The starting design is a 67-residue minibinder that rests two helices against a patch of loops and helices on UDP-glucose 4-epimerase from the Terrabacteria group. All structures and outcomes here are computed predictions, and none has been tested by experiment.

Target sequence: MAQDVSSARAVLLTGAAGRIGGNFFEHAKERYRFRLAHRDAAKLAAAAGEEHEAISLDVADPDACRAACDGIDTVVHLAADPSPEADFYGSLLDNNIKGTYNVFRAAADAGCRRIVYASSVHAVFAYPLDVQAKTDSPVRPANMYGVSKCFGEALAACFANDGLSSIAVRIGAYEAPWVHENPTAEAMAMYVSHRDLNQLLTRCVDADDVPFAIVHGVSDNRFKRLDLTSTRELLGYAPEDDGFALFGAGLRD

Starting design: SYEEDVEDLKKVYVAFNRMIVAKYEKKAEEGEESLEDLEAKMQAELENNAKQSILFLRYLKRLAEEQ

Folding the sequences together gives this model.
């Protein structure tokens, strides 16, 4: 692909100031022309530089979402209240429900080719640990945050019928300080590293001819909470890290 | 093989127990919480690690039976 981003795919990245969004931008900034979105664009101006743009966006504002999608090839929608303990009326309704609908609606109306939606392992979190969730397993959320992610997965399926290619990524336990401070087998089975999630998101943006998919965003953990079979087959996803090895468990050298 | 996976699970169990103990030894050195409270929290985490390991063992047995 060309290194000149002026002719590259135009990508709207919501949640660009978050850990996932920031790392993805740094990974892919020479590959795509980004429109970086956050409630306060000032936080993104330095990162955007001259080759990218930064915008202020409240996803709960449907007119702002429509404007944000103008001229965009692909939306990578990461903006949400990410807390499993988030209050329904306090944040989930506006950010995760209305905001997600507004972004899908705007992407479809603007004629975007694709939306890559950040779902979560919480969409299937109520399955017991001795059951590996598959991408086609019925959703089983255990909290309202998980319900909000199931809503987004349903939006992906719905809008795919109208020609907006839609890929929902169930993201596991993304690399963060709390993962290292609270080492549990469950967390490591859901672990996903910076480089593995960056690879997966890039493959989601660039994939050919995918009308609709649910994919699983975990690393190649020795014991996996989420099955990778269909994700590997669909996208060629090739994760390199293992959450159990990260903590020195001495698994097969 | 199933046997290799079980050995890996045993190593994981031991490693997480060591990490849990080390975490609470460090907190005890910091002196910000009572030793009674820290011991209770540590025991809860050790018990949770044991429960998760049993569930992963059941998962490994199910996979082996499906082969």
């Amino acid at each position: 692909m060309a290194q000149d981003v002026s002719s590259a795919r135009a990508v709207l990245l919501t949640g660009a100031a978050g850990r996932i969004g920031g790392n993805f931008f740094e990974h892919a900034k020479e590959r795509y022309r980004f429109r970086l979105a956050h409630r306060d664009a000032a936080k993104l101006a330095a990162a955007a530089g001259e080759e990218h743009e930064a915008i202020s966006l409240d996803v709960a504002d449907p007119d702002a979402c429509r404007a944000a999608c103008d001229g965009i090839d692909t939306v990578v929608h990461l903006a949400a209240d990410p807390s499993p303990e988030a209050d329904f009326y306090g944040s989930l309704l506006d950010n995760n429900i209305k905001g997600t609908y507004n972004v899908f609606r705007a992407a479809a109306d603007a004629g975007c080719r694709r939306i890559v939606y950040a779902s979560s392992v919480h969409a299937v979190f109520a399955y017991p640990l001795d059951v590996q969730a598959k991408t086609d397993s019925p959703v089983r959320p255990a909290n309202m945050y998980g319900v909000s992610k199931c809503f987004g997965e349903a939006l992906a399926a719905c809008f795919a019928n109208d020609g907006l290619s839609s890929i929902a990524v169930r993201i596991g336990a993304y690399e963060a300080p709390w993962v290292h401070e609270n080492p549990t087998a469950e967390a490591m089975a859901m672990y996903v590293s910076h480089r593995d999630l960056n690879q997966l998101l890039t493959r989601c943006v660039d994939a050919d001819d995918v009308p609709f998919a649910i994919v699983h965003g975990v690393s190649d953990n020795r014991f996996k909470r989420l099955d990778l079979t269909s994700t590997r087959e669909l996208l060629g996803y090739a994760p390199e890290d293992d959450g159990f090895a990260l903590f020195g468990a001495g698994l097969r050298d | 093989s199933y046997e290799e996976d079980v050995e890996d699970l045993k190593k994981v169990y031991v490693a997480f127990n060591r990490m849990i103990v080390a975490k609470y030894e460090k907190k005890a050195e910091e002196g910000e919480e009572s030793l009674e409270d820290l011991e209770a929290k540590m025991q809860a985490e050790l018990e949770n690690n044991a429960k998760q390991s049993i569930l992963f063992l059941r998962y490994l047995k199910r996979l082996a039976e499906e082969q």

On binder helix 1, E4, D5 and D8 form salt bridges with a basic patch made of target R222 and R252, while L9, V12, A15, F16 and M19 lie along a mostly nonpolar surface. On helix 2, Q52 hydrogen-bonds to the backbone of target A185 and E186, F56 and L60 lean on target F223, and L55, Y59 and R62 follow the target's L129–Q132 loop. Each mutant is built from and compared with the best design so far, called the template.

## Mutant 1: Q52H

Is Q52H a predicted gain, loss or neutral change for binding? A loss.

Binder Q52 touches target L129 and hydrogen-bonds to the backbone of target A185 and E186. With histidine, the binder cannot be placed reliably, perhaps because a ring cannot match the reach of the flexible amide. The template keeps Q52.

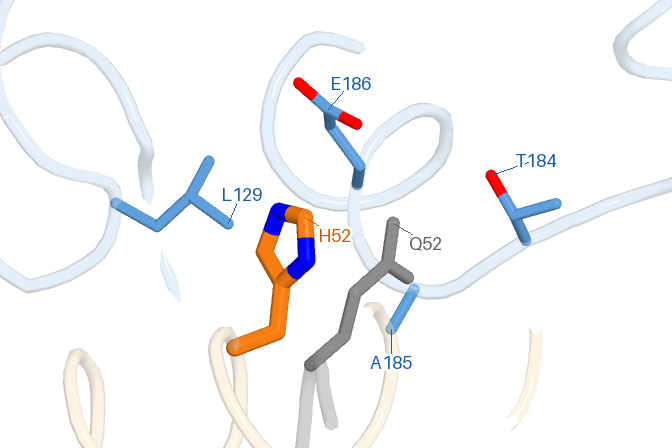
Q52H, with the old side chain in gray, the new one in orange, and target L129, A185 and E186 in blue. These views use one predicted model apiece and draw its polar contacts as dashes; the text counts only contacts that most of the models share.

## Mutant 2: D8Y

Is it true that D8Y would leave binding unaffected? No, predicted binding rises.

On helix 1, D8 forms salt bridges with target R222 and R252. Tyrosine gives these up to lie against target R222, F223 and F244, and covering those aromatic rings may outweigh the lost charge pairing. Elsewhere, binder Y59 gains contact with target F223, and binder A15 leaves target A249. This mutant becomes the template.

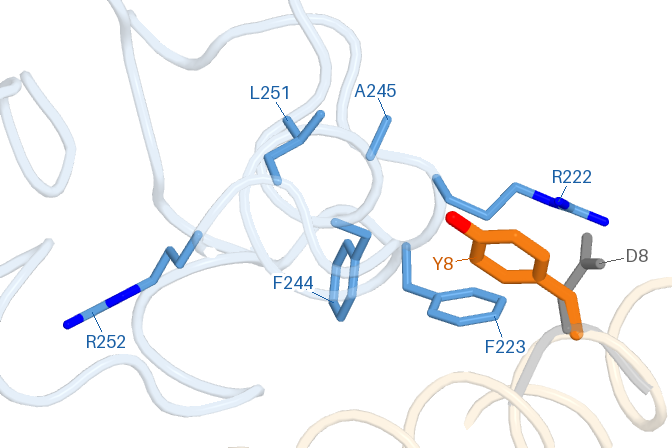
D8Y among target R222, F223, F244 and R252.

## Mutant 3: Q52R

Does Q52R weaken predicted binding? Yes, by a large margin.

The glutamine that bonds to the backbone of target A185 and E186 becomes longer and positively charged, and no dependable arrangement emerges. Arginine probably fits this site poorly, despite the acidic E186. The change is dropped.

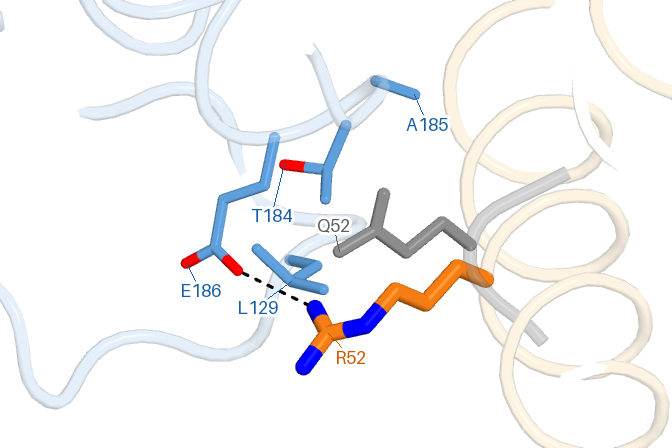
Q52R beside target L129, A185 and E186.

## Mutant 4: L63F

Would you label L63F a gain, a loss or neutral? It is a loss in predicted binding.

L63, on helix 2, only grazes target Q132, and phenylalanine makes no lasting contact with the target. So small a difference does not explain the result. Leucine stays.

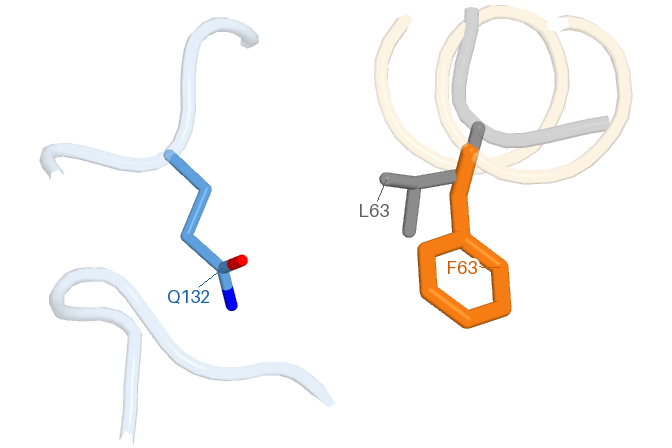
L63F near target Q132.

## Mutant 5: D5R

Would binding be the same after D5R? No, it is predicted to drop sharply.

On helix 1, D5 forms a salt bridge with target R222 and touches target F223. The mutant has no reliable placement, plausibly because arginine brings a positive charge up against another. The template keeps D5.

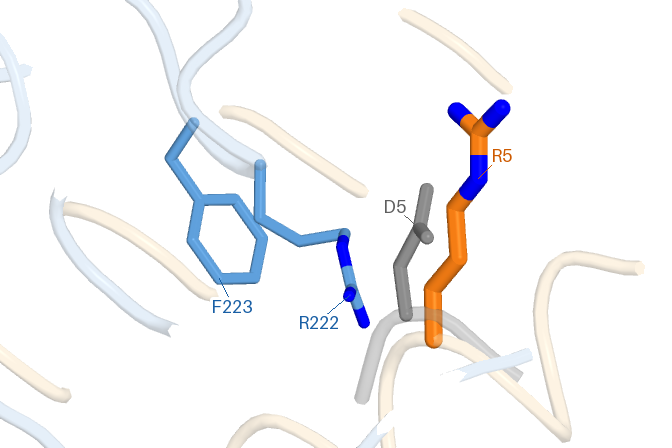
D5R beside target R222 and F223.

## Mutant 6: F16H

Is F16H expected to weaken binding? Yes, greatly.

F16, on helix 1, nestles against target P183, T184, A185 and M188. With histidine, the modelled complex is uncertain. A smaller, more polar ring is probably a poor cover for this largely nonpolar patch. F16 is retained.

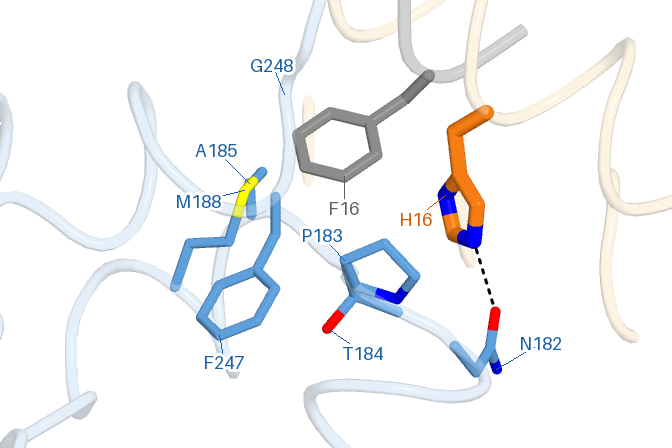
F16H with target P183, T184, A185 and M188.

## Mutant 7: Y8E + L55Y

Does Y8E + L55Y count as a gain, a loss or neutral? It is a loss in computed binding.

Binder Y8 covers target R222, F223 and F244, while L55 on helix 2 meets target L129 and D130. The mutant yields no trustworthy contacts. Losing a ring at 8 or adding bulk at 55 could each be responsible, and neither change is kept.

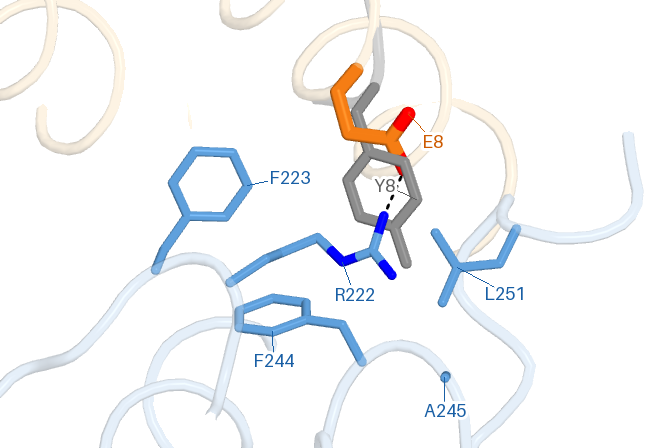
Y8E among target R222, F223 and F244.

## Mutant 8: Y59E

Is it true that Y59E would make no difference? No, predicted binding falls steeply.

Y59, on helix 2, touches target D130, Q132 and F223, and hydrogen-bonds to target Q132 and the K224 backbone. Glutamate leaves the binder without a convincing position, possibly because its charge is repelled by target D130. The template is unchanged.

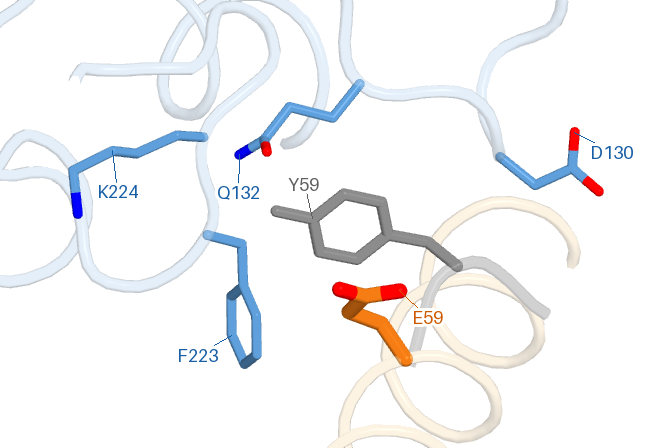
Y59E beside target D130, Q132, F223 and K224.

## Mutant 9: Q52N

Does Q52N weaken modelled binding? Yes, it does.

Asparagine still touches target L129 but loses glutamine's hydrogen bonds to the backbone of target A185 and E186. It offers the same amide on a side chain one carbon shorter, which suggests that reach matters. Q52 stays.

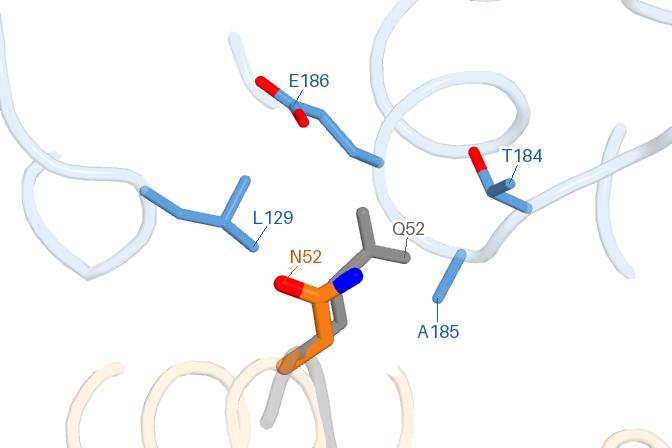
Q52N near target L129, A185 and E186.

## Mutant 10: Y59Q

Is Y59Q a gain, a loss or neutral? It is a large gain in predicted binding.

Glutamine gives up tyrosine's contact with target F223 and its hydrogen bond to target Q132. It still touches target D130 and Q132, keeps the bond to the target's K224 backbone, and adds one to the L129 backbone. A neutral amide seems well suited to bridging these loops. Binder R62 and L63 also settle against target D130 and Q132, respectively. This mutant becomes the template.

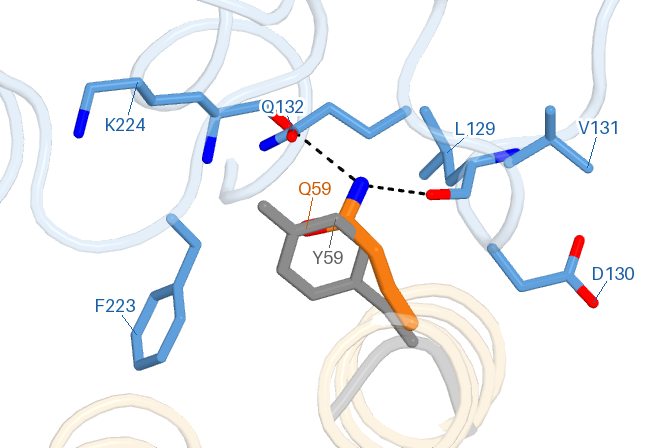
Y59Q among target L129, D130, Q132 and K224.

## Mutant 11: L63H

Would L63H leave binding unaffected? No, binding is expected to drop.

Binder L63 now rests on target Q132, whereas histidine holds no steady contact. Binder F56 also loses touch with target E186, and binder R62 fits less closely against target D130, although binder Q52 gains contact with target A185. Leucine may help seat helix 2, and it is kept.

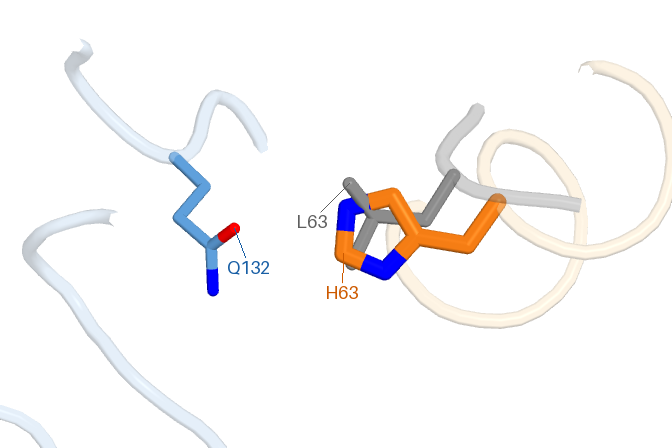
L63H near target Q132.

## Mutant 12: Y8D + F56L

Does Y8D + F56L weaken binding? No, it is predicted to strengthen it.

Restoring aspartate at binder position 8 trades contacts with target F223 and F244 for a salt bridge with target R222. On helix 2, L56 keeps phenylalanine's contacts with target L129 and F223 but lets go of target A185, E186 and A189. Tyrosine beats aspartate in mutant 2, so the benefit may come from leucine or from the altered context, but neither change is tested alone here. Both enter the template.

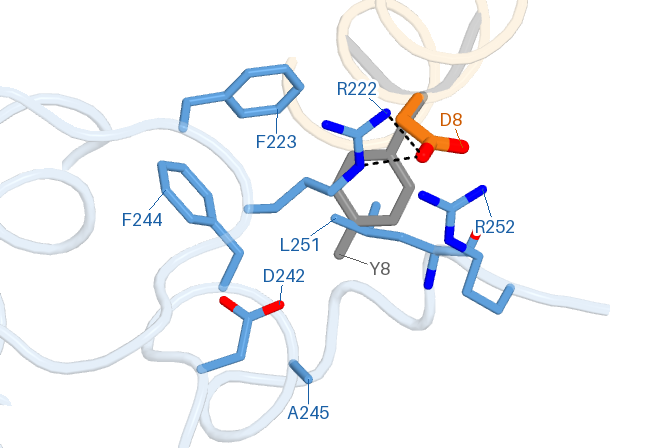
Y8D among target R222, F223, F244 and L251.

## Mutant 13: A15W + Q59W

How would you class A15W + Q59W: gain, loss or neutral? It is a large loss in predicted binding.

A15, on helix 1, sits against target A249, and binder Q59 bridges the backbone of target L129 and K224. With both replaced, no credible complex forms in the model. Crowding at either site or loss of the amide could be the cause. Both changes are discarded.

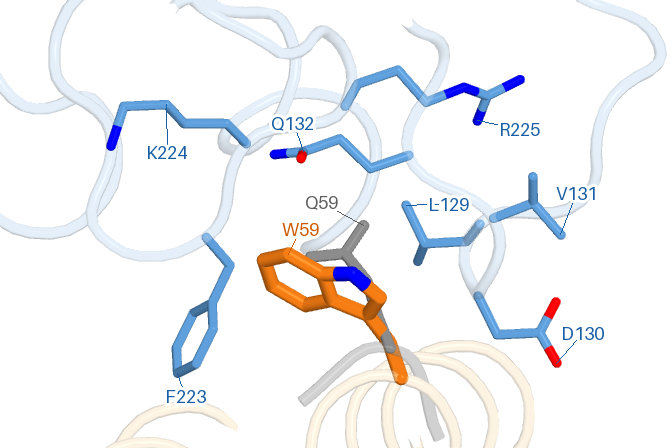
Q59W among target L129, D130, Q132 and K224.

## Mutant 14: Q52G

Is it true that Q52G would leave binding as it is? No, computed binding drops.

Glycine only brushes target L129, and glutamine's hydrogen bonds to the backbone of target A185 and E186 disappear. Their loss is the likely cause, though glycine may also loosen helix 2. The template keeps Q52.

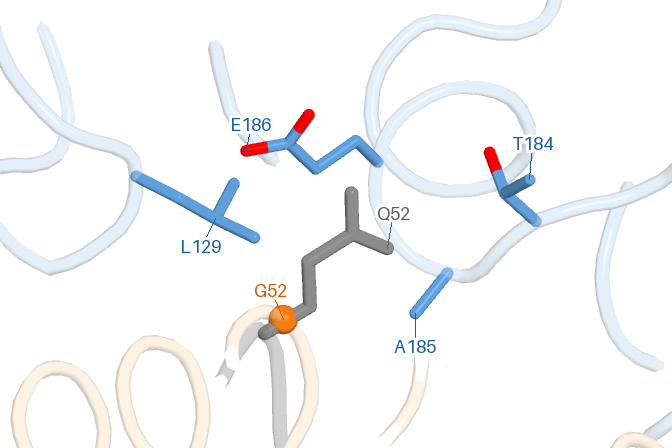
Q52G beside target L129, A185 and E186.

## Mutant 15: D8E + R62K

Does D8E + R62K weaken binding? No, predicted binding looks unaffected.

Binder E8 keeps the salt bridge with target R222 and touches target F223 in place of L251. On helix 2, K62 keeps arginine's salt bridge with target D130 but not its backbone hydrogen bond. The preserved charges may be enough, even though binder D5 loses its bridge to target R222 and binder A15 leaves target A249. The template stands.

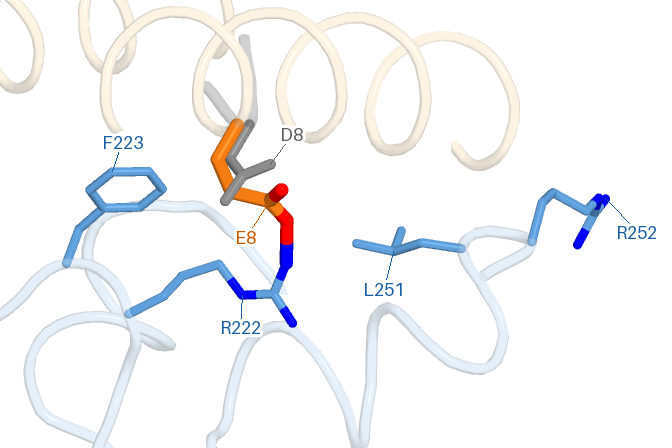
D8E among target R222, F223, L251 and R252.

## Mutant 16: V12F + L55M

Is V12F + L55M a gain, a loss or neutral? It is neutral for modelled binding.

On helix 1, V12 touches target F244 and L251, whereas phenylalanine meets target R222, F223 and F244. Binder M55 keeps leucine's contacts with target L129 and D130 and adds target P128. Both sites may tolerate other nonpolar side chains, or the effects may cancel. Neither change is carried forward.

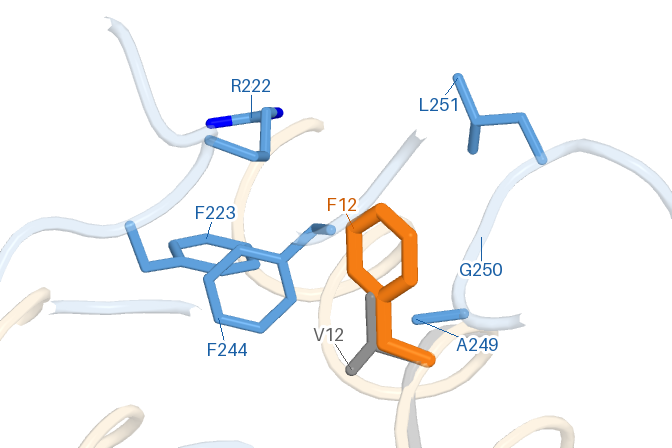
V12F among target R222, F223, F244 and L251.

## Mutant 17: K11E

Would K11E leave binding unaffected? Yes, predicted binding is essentially the same.

K11, on helix 1, only skims target L251 and D253, and glutamate skims L251 alone, so this position is probably too peripheral for its charge to matter much. Binder F16 and M19 gain contact with target F247, while binder D5 loses its bridge to target R222 and binder V12 leaves target L251. K11 stays.

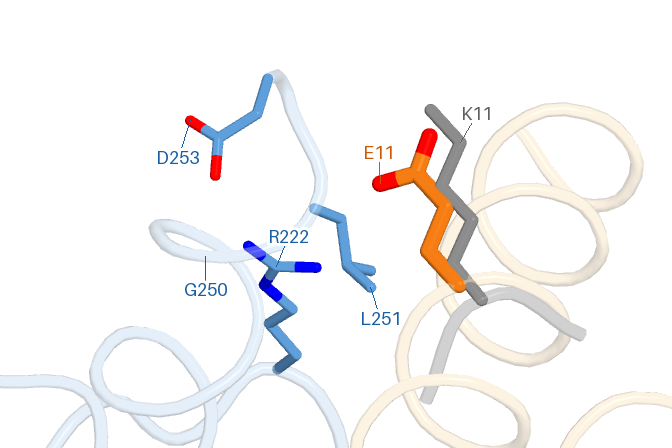
K11E near target L251 and D253.

## What the target favors

The best design overall is mutant 12, predicted to bind far better than the start. It carries F56L + Y59Q, with position 8 back at its original aspartate.

Final design: SYEEDVEDLKKVYVAFNRMIVAKYEKKAEEGEESLEDLEAKMQAELENNAKQSILLLRQLKRLAEEQ

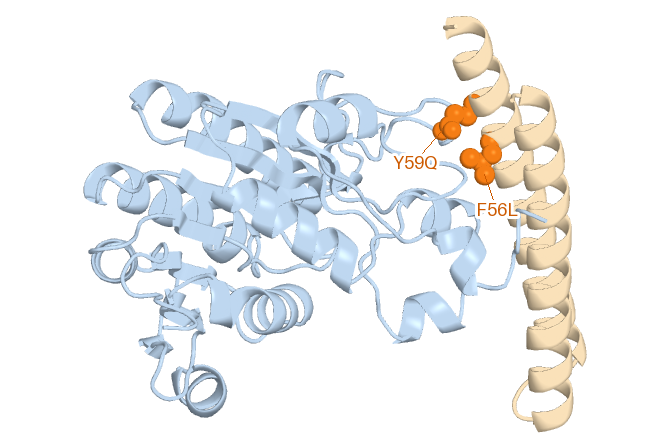
The final complex, with the target in pale blue, the binder in pale orange, and the side chains changed by F56L + Y59Q as orange spheres.

On binder helix 2, the predictions favor neutral amides long enough to reach the target's backbone: Q52 for target A185 and E186, and Q59 for target L129 and K224. Around them, the best design has leucines at 55, 56, 60 and 63, and a positive side chain at 62 facing target D130.

On helix 1, they favor phenylalanine at 16 over the target's P183–M188 patch, and aspartate over arginine at 5, near target R222. Binder position 8 can use either an acid that pairs with target R222 or a tyrosine that covers target F223 and F244, and the preference may depend on the rest of the design. There appears to be latitude at binder position 11, and for the paired nonpolar changes at 12 and 55.

The predictions argue against histidine, arginine, asparagine or glycine at binder position 52, a positive charge at 5, a negative charge at 59, histidine at 16, and phenylalanine or histidine at 63. Y8E + L55Y and A15W + Q59W are also disfavored, though only as pairs.